# Side-chain replacements in a nanobody against a DUF6538 protein

The target is a DUF6538 domain-containing protein from Pseudomonadota, and the sequence shown may be just one domain of it. The binder is a 120-residue nanobody (VHH). All structures here are modelled, and every verdict on binding is a prediction from a computed interface score, with nothing measured.

Target sequence: MPKYLCREGSRFLFRRRVPDLLQDRLGCREIYRSLKTTVPKVARQRAAALFLASERVFAMAEVTELTDDDIRAAARHWLAQERWQET

Starting nanobody: QVQLQESGGGLVQAGGSLRLSCAASGRTSSISAMAWFRQTPGKEREFVAAIYLDTGYTLYADSVKGRLTISRGNAKNTVSLQMNVLKPDDTAVYYCAALAEDGVEAKWYWGQGTQVTVSS

This is the structural model for those sequences.
């Protein structure tokens, strides 16, 4: 089970630490999301999508000329696109 | 792996215009964003503009707002930078960049650059 994929009872969660150098820019220490599923295969697919979305956000956050508002907007753009119905 | 090829650089008088283009090849289906950066000798590479390929949403450095426009080109996996009202300070090597998957990670891939020279 990947490190960012966690179980709380029967439900699965995504948890990923924001790299220390990016925490101030993003305004958080951790990305934390319910995967809205009890099915392990679905949880792995959804967690992988969030992992890649968070990778895109971190790559944008490394661009020093972007403002913190731009970076937080990038976070909303890629992380909020991963939305699911409860399963 | 993504490869990027810039074109359209050259010499132009201050106040003039240029249009840069960049074409991506290789594993282009994984590209989430494309961007332009620029670099003058002795300085770090600086961000100019970016575009999200899924939505067309654009970002600009404050120094170029209103003068430079990034857009998706007519050809697939192509972006352009329309550069208007050029100033000598815009003289730089302009690099195309793509944010793409590398395994489970996302990384910036870089072109070789195209020279833009703005004479006063």
């Amino acid at each position: 089970m990947p490190k960012y994929l966690c179980r709380e009872g029967s439900r699965f969660l995504f948890r990923r630490r924001v790299p220390d150098l990016l925490q101030d820019r993003l305004g958080c220490r951790e990305i934390y999301r319910s995967l809205k599923t009890t099915v392990p295969k679905v949880a792995r697919q959804r967690a992988a999508a969030l992992f890649l979305a968070s990778e895109r956000v971190f790559a944008m956050a490394e661009v020093t000329e972007l403002t913190d508002d731009d970076i937080r907007a990038a976070a909303r753009h890629w992380l909020a696109q991963e939305r699911w119905q409860e399963t | 792996q993504v490869q990027l090829q810039e074109s359209g650089g050259g010499l132009v008088q201050a106040g003039g215009s240029l249009r840069l283009s960049c074409a991506a090849s290789g594993r282009t289906s994984s590209i989430s964003a494309m961007a332009w950066f620029r670099q003058t000798p002795g300085k770090e590479r600086e961000f100019v503009a970016a575009i999200y390929l899924d939505t067309g949403y654009t970002l600009y450095a404050d120094s170029v707002k209103g003068r430079l426009t990034i857009s998706r080109g007519n050809a697939k996996n192509t972006v352009s930078l329309q550069m208007n009202v050029l100033k000598p300070d815009d003289t730089a090597v302009y690099y195309c960049a793509a944010l793409a998957e590398d395994g489970v990670e996302a990384k910036w891939y870089w072109g070789q650059g195209t020279q833009v020279t703005v004479s006063s």

Numbering runs sequentially along each chain and follows no antibody scheme.

The starting design sits across a largely helical surface. Its CDR3 covers the target's helical stretch from F51 to M60, where binder E101 forms a salt bridge with target R56 and binder S32, from CDR1, leans on the same arginine. CDR2 meets the target between L66 and Q81. Framework residues F37 and F47 rest against the target's loop around V63.

In each round, a script makes replacements in the parent, the best design so far, and the variant is compared with that parent.

## Round 1: L59→H, V104→I, A106→G

Binder L59, in CDR2, lies against target L66 and D70. In CDR3, V104 touches target F51, while A106 contacts target E55 and R56 and hydrogen-bonds to E55 through its backbone.

The trio is predicted to weaken binding severely, and the model finds no reliable placement for the variant. Glycine may loosen CDR3, and histidine is more polar than leucine, but the effects cannot be separated.

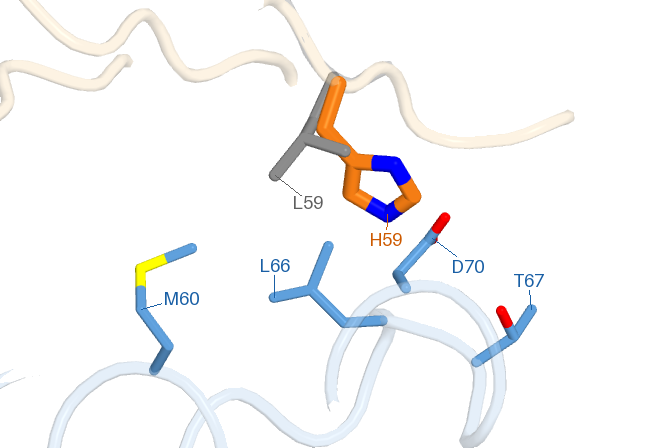
Binder L59→H near target M60, L66, T67 and D70, with the variant laid onto the parent's pose; in close-ups the old side chain is gray, the new one orange and target residues blue. Dashes in these pictures mark polar contacts in a single prediction; a bond that most other predictions lack is treated as absent in the text.

## Round 2: L99→P

Binder L99, in CDR3, nestles against target R56, A59 and M60.

This single replacement is predicted to be highly damaging, leaving no trustworthy docking. Proline shortens the hydrophobic reach, removes a backbone NH and restricts the chain, so it probably disturbs both the packing and the shape of CDR3.

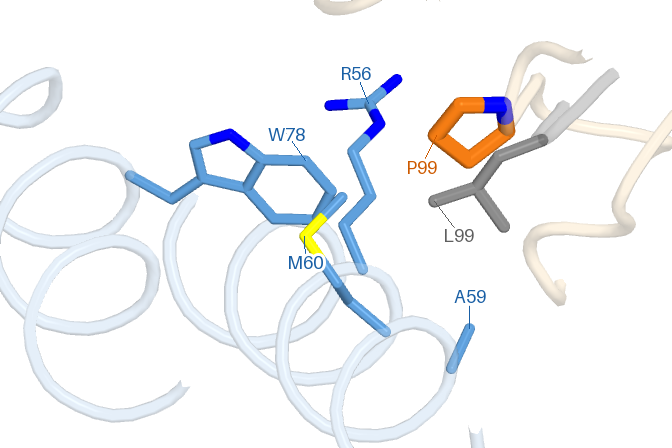
Binder L99→P with target R56, A59, M60 and W78.

## Round 3: L99→F, A106→S

Both binder positions face one target helix, L99 at R56, A59 and M60, and A106 at E55 and R56.

By the score, the variant is far inferior, and its placement is uncertain. A rigid ring may be too bulky where leucine fits, or a hydroxyl may suit the alanine's spot poorly.

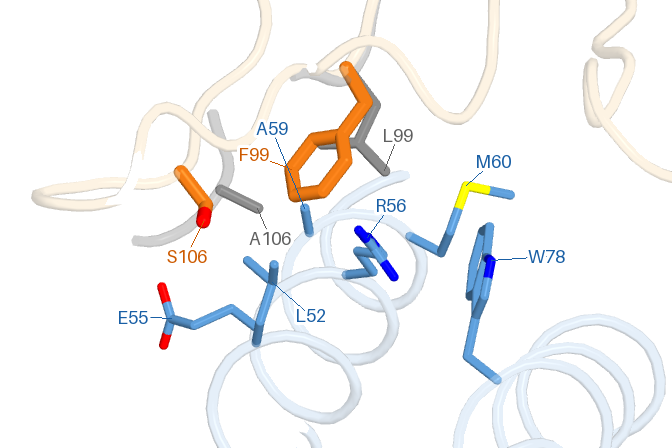
Binder L99→F and A106→S, laid onto the parent's pose, with target L52, E55, R56, A59, M60 and W78.

## Round 4: T55→P

Binder T55, in CDR2, rests on target H77.

The replacement is predicted to destabilize the complex. Proline still touches H77, and binder Y52 gains contact with target M60. However, binder D54 loses its hydrogen bond to target Q81, and binder L99 parts from M60. A stiffer CDR2 turn probably shifts its neighbours.

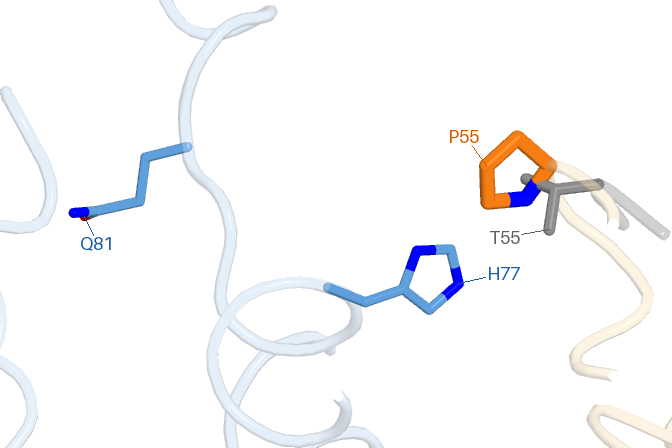
Binder T55→P with target H77 and Q81.

## Round 5: T55→A, A106→Q

These replacements trim binder T55, which touches target H77, and lengthen binder A106, which sits against target E55 and R56.

A large loss of binding is predicted, with no dependable model of the complex. Glutamine could crowd a close approach to the helix, though the loss of threonine's hydroxyl and methyl may also count.

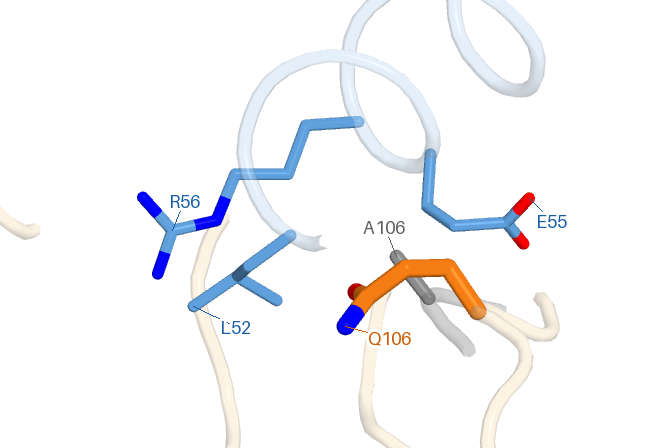
Binder A106→Q with target L52, E55 and R56.

## Round 6: Y52→E, V104→Y

Binder Y52, in CDR2, lies on a patch formed by target A74, H77 and W78. Binder V104 meets target F51.

Together the replacements are predicted to destabilize the complex greatly, and no convincing pose emerges. Burying a carboxylate against that mostly nonpolar patch is a plausible cause, although this round does not isolate it.

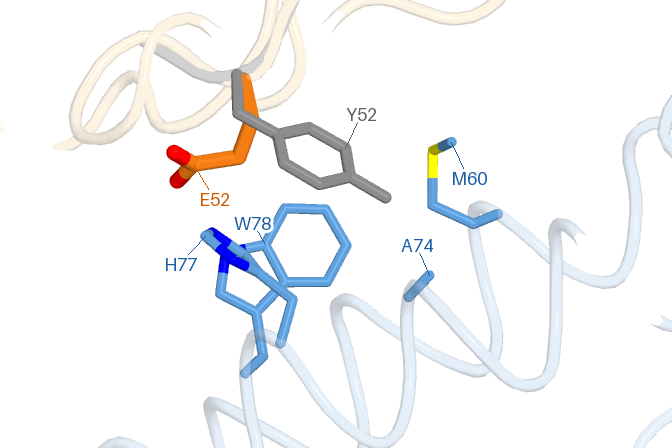
Binder Y52→E, laid onto the parent's pose, with target M60, A74, H77 and W78.

## Round 7: Y52→P, L59→H

Two CDR2 contacts change: binder Y52 with target A74, H77 and W78, and binder L59 with target L66 and D70.

The pair is far inferior by the score and cannot be docked with confidence. Proline may distort the strand and leave the patch uncovered, while histidine's share is unknown.

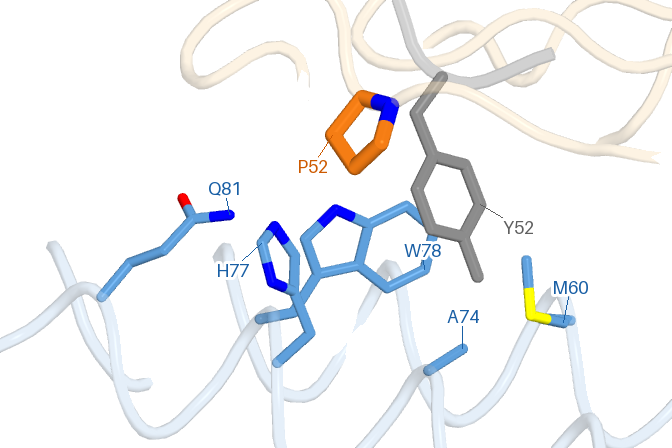
Binder Y52→P with target M60, A74, H77, W78 and Q81.

## Round 8: Y52→G

This replacement removes the whole binder side chain that covers target A74, H77 and W78.

Binding is predicted to weaken sharply, and the model settles on no pose. With nothing else changed, the result suggests that the patch needs a side chain to fill it, though extra backbone flexibility could contribute.

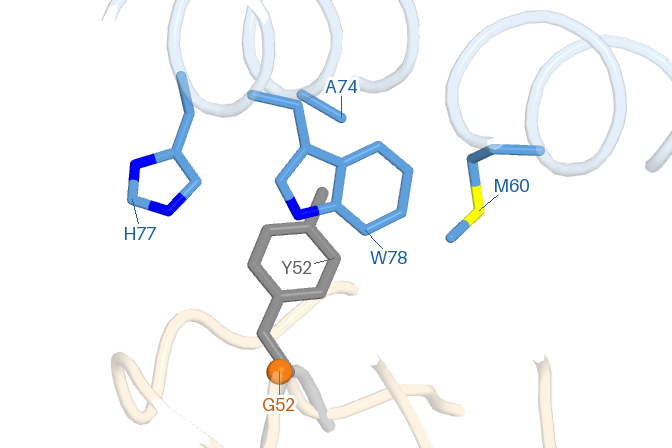
Binder Y52→G with target M60, A74, H77 and W78.

## Round 9: Y52→L, E101→D

Binder Y52 covers target A74, H77 and W78. Binder E101, in CDR3, touches target L52 and pairs with target R56.

The combination is predicted to strengthen binding and becomes the parent. Leucine reaches the same target residues as tyrosine, and the shorter D101 keeps the salt bridge. Binder L99 loses contact with target M60, and binder V104 largely lets go of target F51. The contacts do not explain the gain, and neither replacement can claim it alone. Still, position 52 appears to need nonpolar bulk more than an aromatic ring.

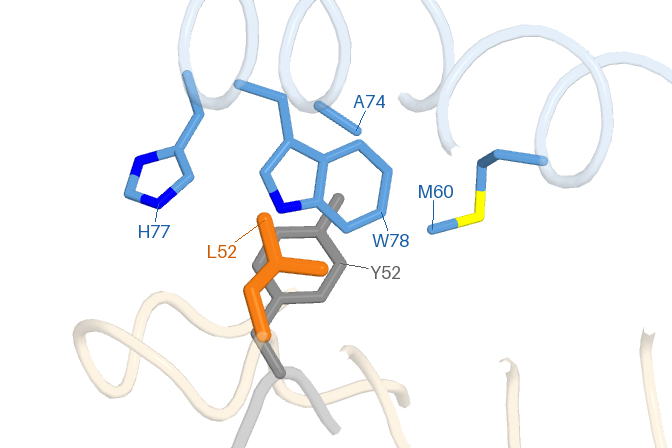
Binder Y52→L with target M60, A74, H77 and W78.

## Round 10: Y57→R

In the new parent, binder Y57 of CDR2 rests against target A73.

Arginine is predicted to be damaging here. It only grazes target D70 and A73, forming no salt bridge. Binder L52 also loses target H77, and binder L99 loses target W78. The flat tyrosine ring probably seats CDR2 better than a flexible, charged chain does.

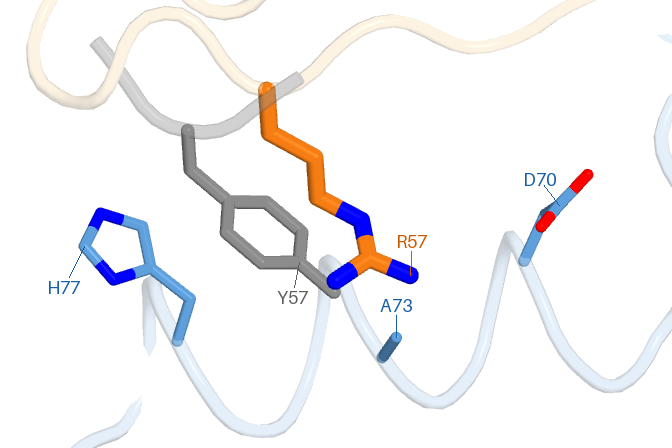
Binder Y57→R with target D70, A73 and H77.

## Round 11: D102→E, V104→Y, E105→Y

All three positions are in the binder's CDR3. D102 has no lasting target contact, V104 skims target F51, L52 and E55, and E105 just reaches target E55.

The variant is superior by the score, so all three replacements carry forward. Y104 settles against target F51, Y105 brushes target L52 and E55, and E102 stays clear of the target. Aromatic packing and the removal of an acid near E55 are both plausible contributors. V104→Y also appeared in round 6, which points suspicion there toward Y52→E, although the parents differ.

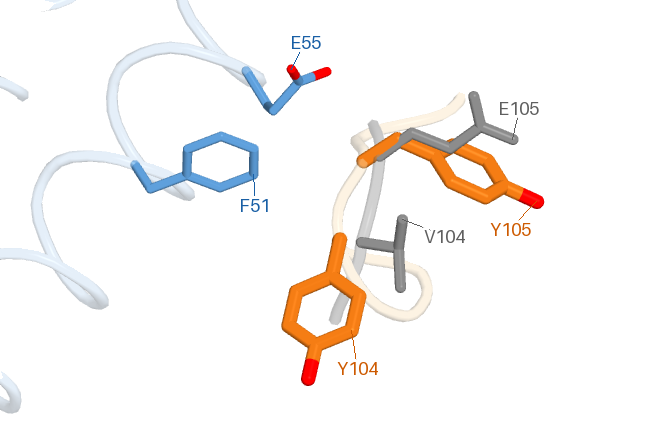
Binder V104→Y and E105→Y with target F51 and E55.

## Round 12: L59→E, D101→G, G103→A

Binder L59 touches target D70. Binder D101 contacts target L52 and bridges to R56, while binder G103 grazes target L52.

The set is predicted to destabilize the complex markedly, and the nanobody docks differently. E59 now touches target L52 and pairs with R56, while G101 holds no steady contact. A103 meets target K3 and Y4, with a backbone hydrogen bond to R16. Removing the original salt bridge while placing an acid beside target D70 likely disfavors the old pose.

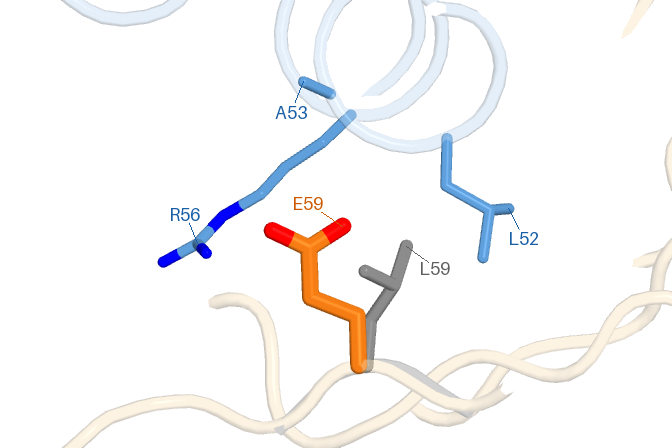
Binder L59→E with target L52, A53 and R56, the parent laid onto the variant's pose.

## Round 13: Y105→K

Binder Y105 makes only glancing contact with target L52 and E55.

Lysine is predicted to be advantageous, and this variant becomes the parent. K105 merely brushes target E55, with no salt bridge, so direct contacts do not account for the gain. A positive charge near that glutamate may help through longer-range attraction.

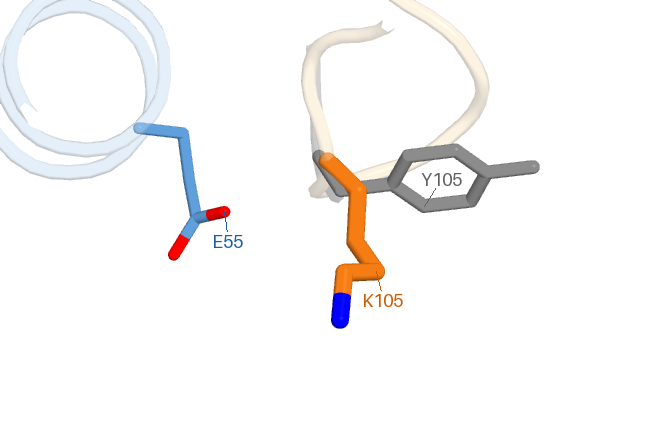
Binder Y105→K with target E55.

## Round 14: L52→V, L99→S, Y104→K

Binder L52 covers target A74, H77 and W78, binder L99 meets target R56, A59 and W78, and binder Y104 lies on target F51.

The score places this variant far below the parent, and the pose changes. V52 moves to target F51 and L52, S99 hydrogen-bonds to target E55, and K104 grazes target R17. Shrinking or polarizing three hydrophobic contacts at once probably leaves too little to hold the original arrangement.

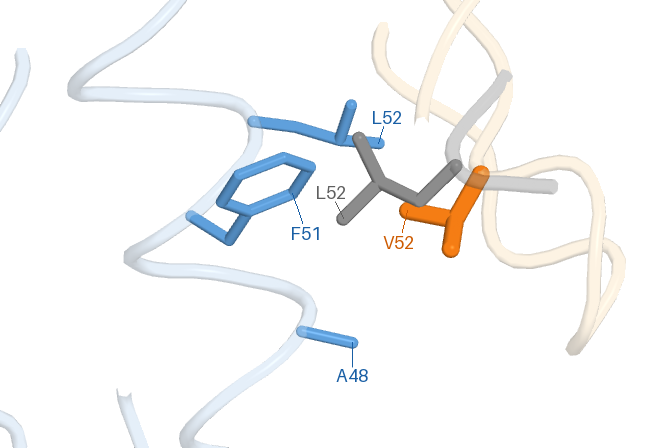
Binder L52→V with target A48, F51 and L52, the parent laid onto the variant's pose.

## Round 15: L59→H

Binder L59, which lies against target D70, now changes on its own.

Histidine is predicted to weaken binding. It keeps the D70 contact and adds a hydrogen bond to it, while binder D54 gains one to target W78. Binder A106, however, loses its packing against target E55. The new bonds may not repay the cost of shedding water and shifting the fit. This replacement could thus have contributed in rounds 1 and 7.

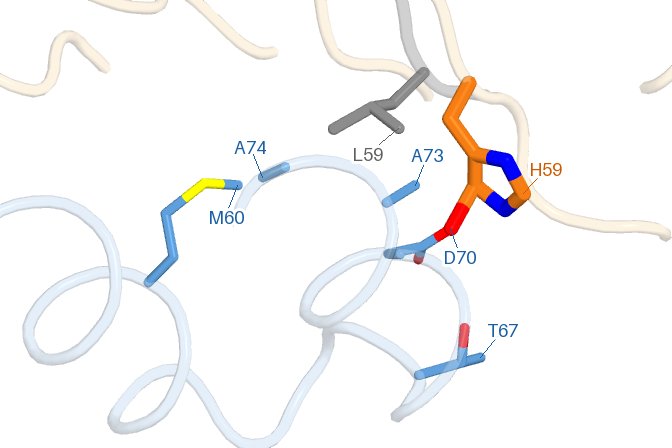
Binder L59→H with target M60, T67, D70, A73 and A74.

## Round 16: A106→R, W108→L

Binder A106 sits against target E55 and R56. Binder W108, also in CDR3, hydrogen-bonds to the backbone of target A59 and covers A59, M60 and V63.

The pair is predicted to be very damaging, and no credible pose remains. Leucine lacks both the indole NH and the broad ring, while arginine may crowd or repel target R56. Either could be responsible.

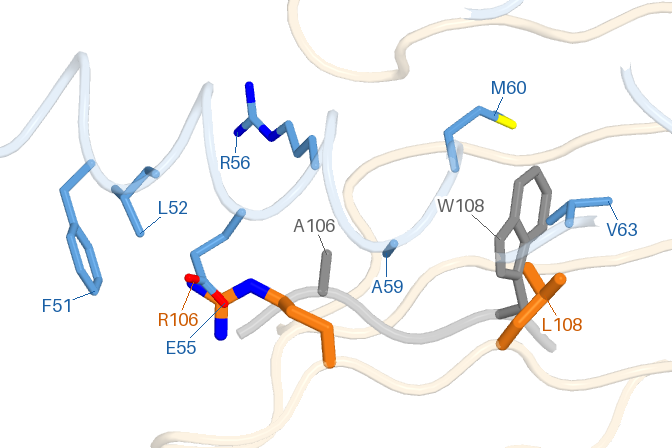
Binder A106→R and W108→L with target F51, L52, E55, R56, A59, M60 and V63.

## The final design and the target's preferences

The best design is the one from round 13. Relative to the start, it carries Y52→L, E101→D, D102→E, V104→Y and E105→K. It is far superior by the score, and its interface is modelled with confidence.

Final nanobody: QVQLQESGGGLVQAGGSLRLSCAASGRTSSISAMAWFRQTPGKEREFVAAILLDTGYTLYADSVKGRLTISRGNAKNTVSLQMNVLKPDDTAVYYCAALADEGYKAKWYWGQGTQVTVSS

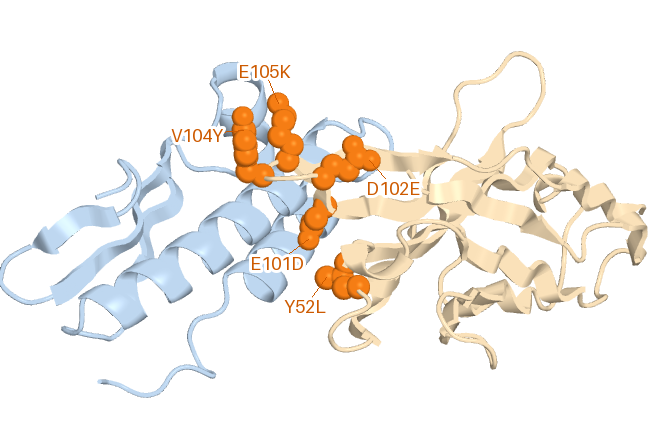
The whole final complex, with the target pale blue, the binder pale orange and side chains that differ from the start as orange spheres.

The predictions favor nonpolar cover for the target's helices. Binder position 52 needs a substantial hydrophobic side chain, such as leucine, over target A74, H77 and W78. Binder L99 fits against target R56, A59 and W78, and W108 covers target A59, M60 and V63 while bonding to the backbone of A59. Around these, the models favor keeping binder T55 at target H77, Y57 at target A73 and L59 at target D70. Binder F37 and F47, never varied, hold the target's loop at V63, E65 and L66.

Along CDR3, the favored pattern is an acid at 101 for target R56, a tyrosine at 104 for target F51, and a lysine at 105 near target E55. Alanine is the safest choice at 106, although every alternative came with other replacements.

The predictions argue against proline at binder positions 55 and 99, glycine at 52, arginine at 57 and histidine at 59, and less directly against an acid at 52 or 59. They also disfavor giving up hydrophobic packing for a polar contact, since a new hydrogen bond or salt bridge does not by itself improve the modelled complex.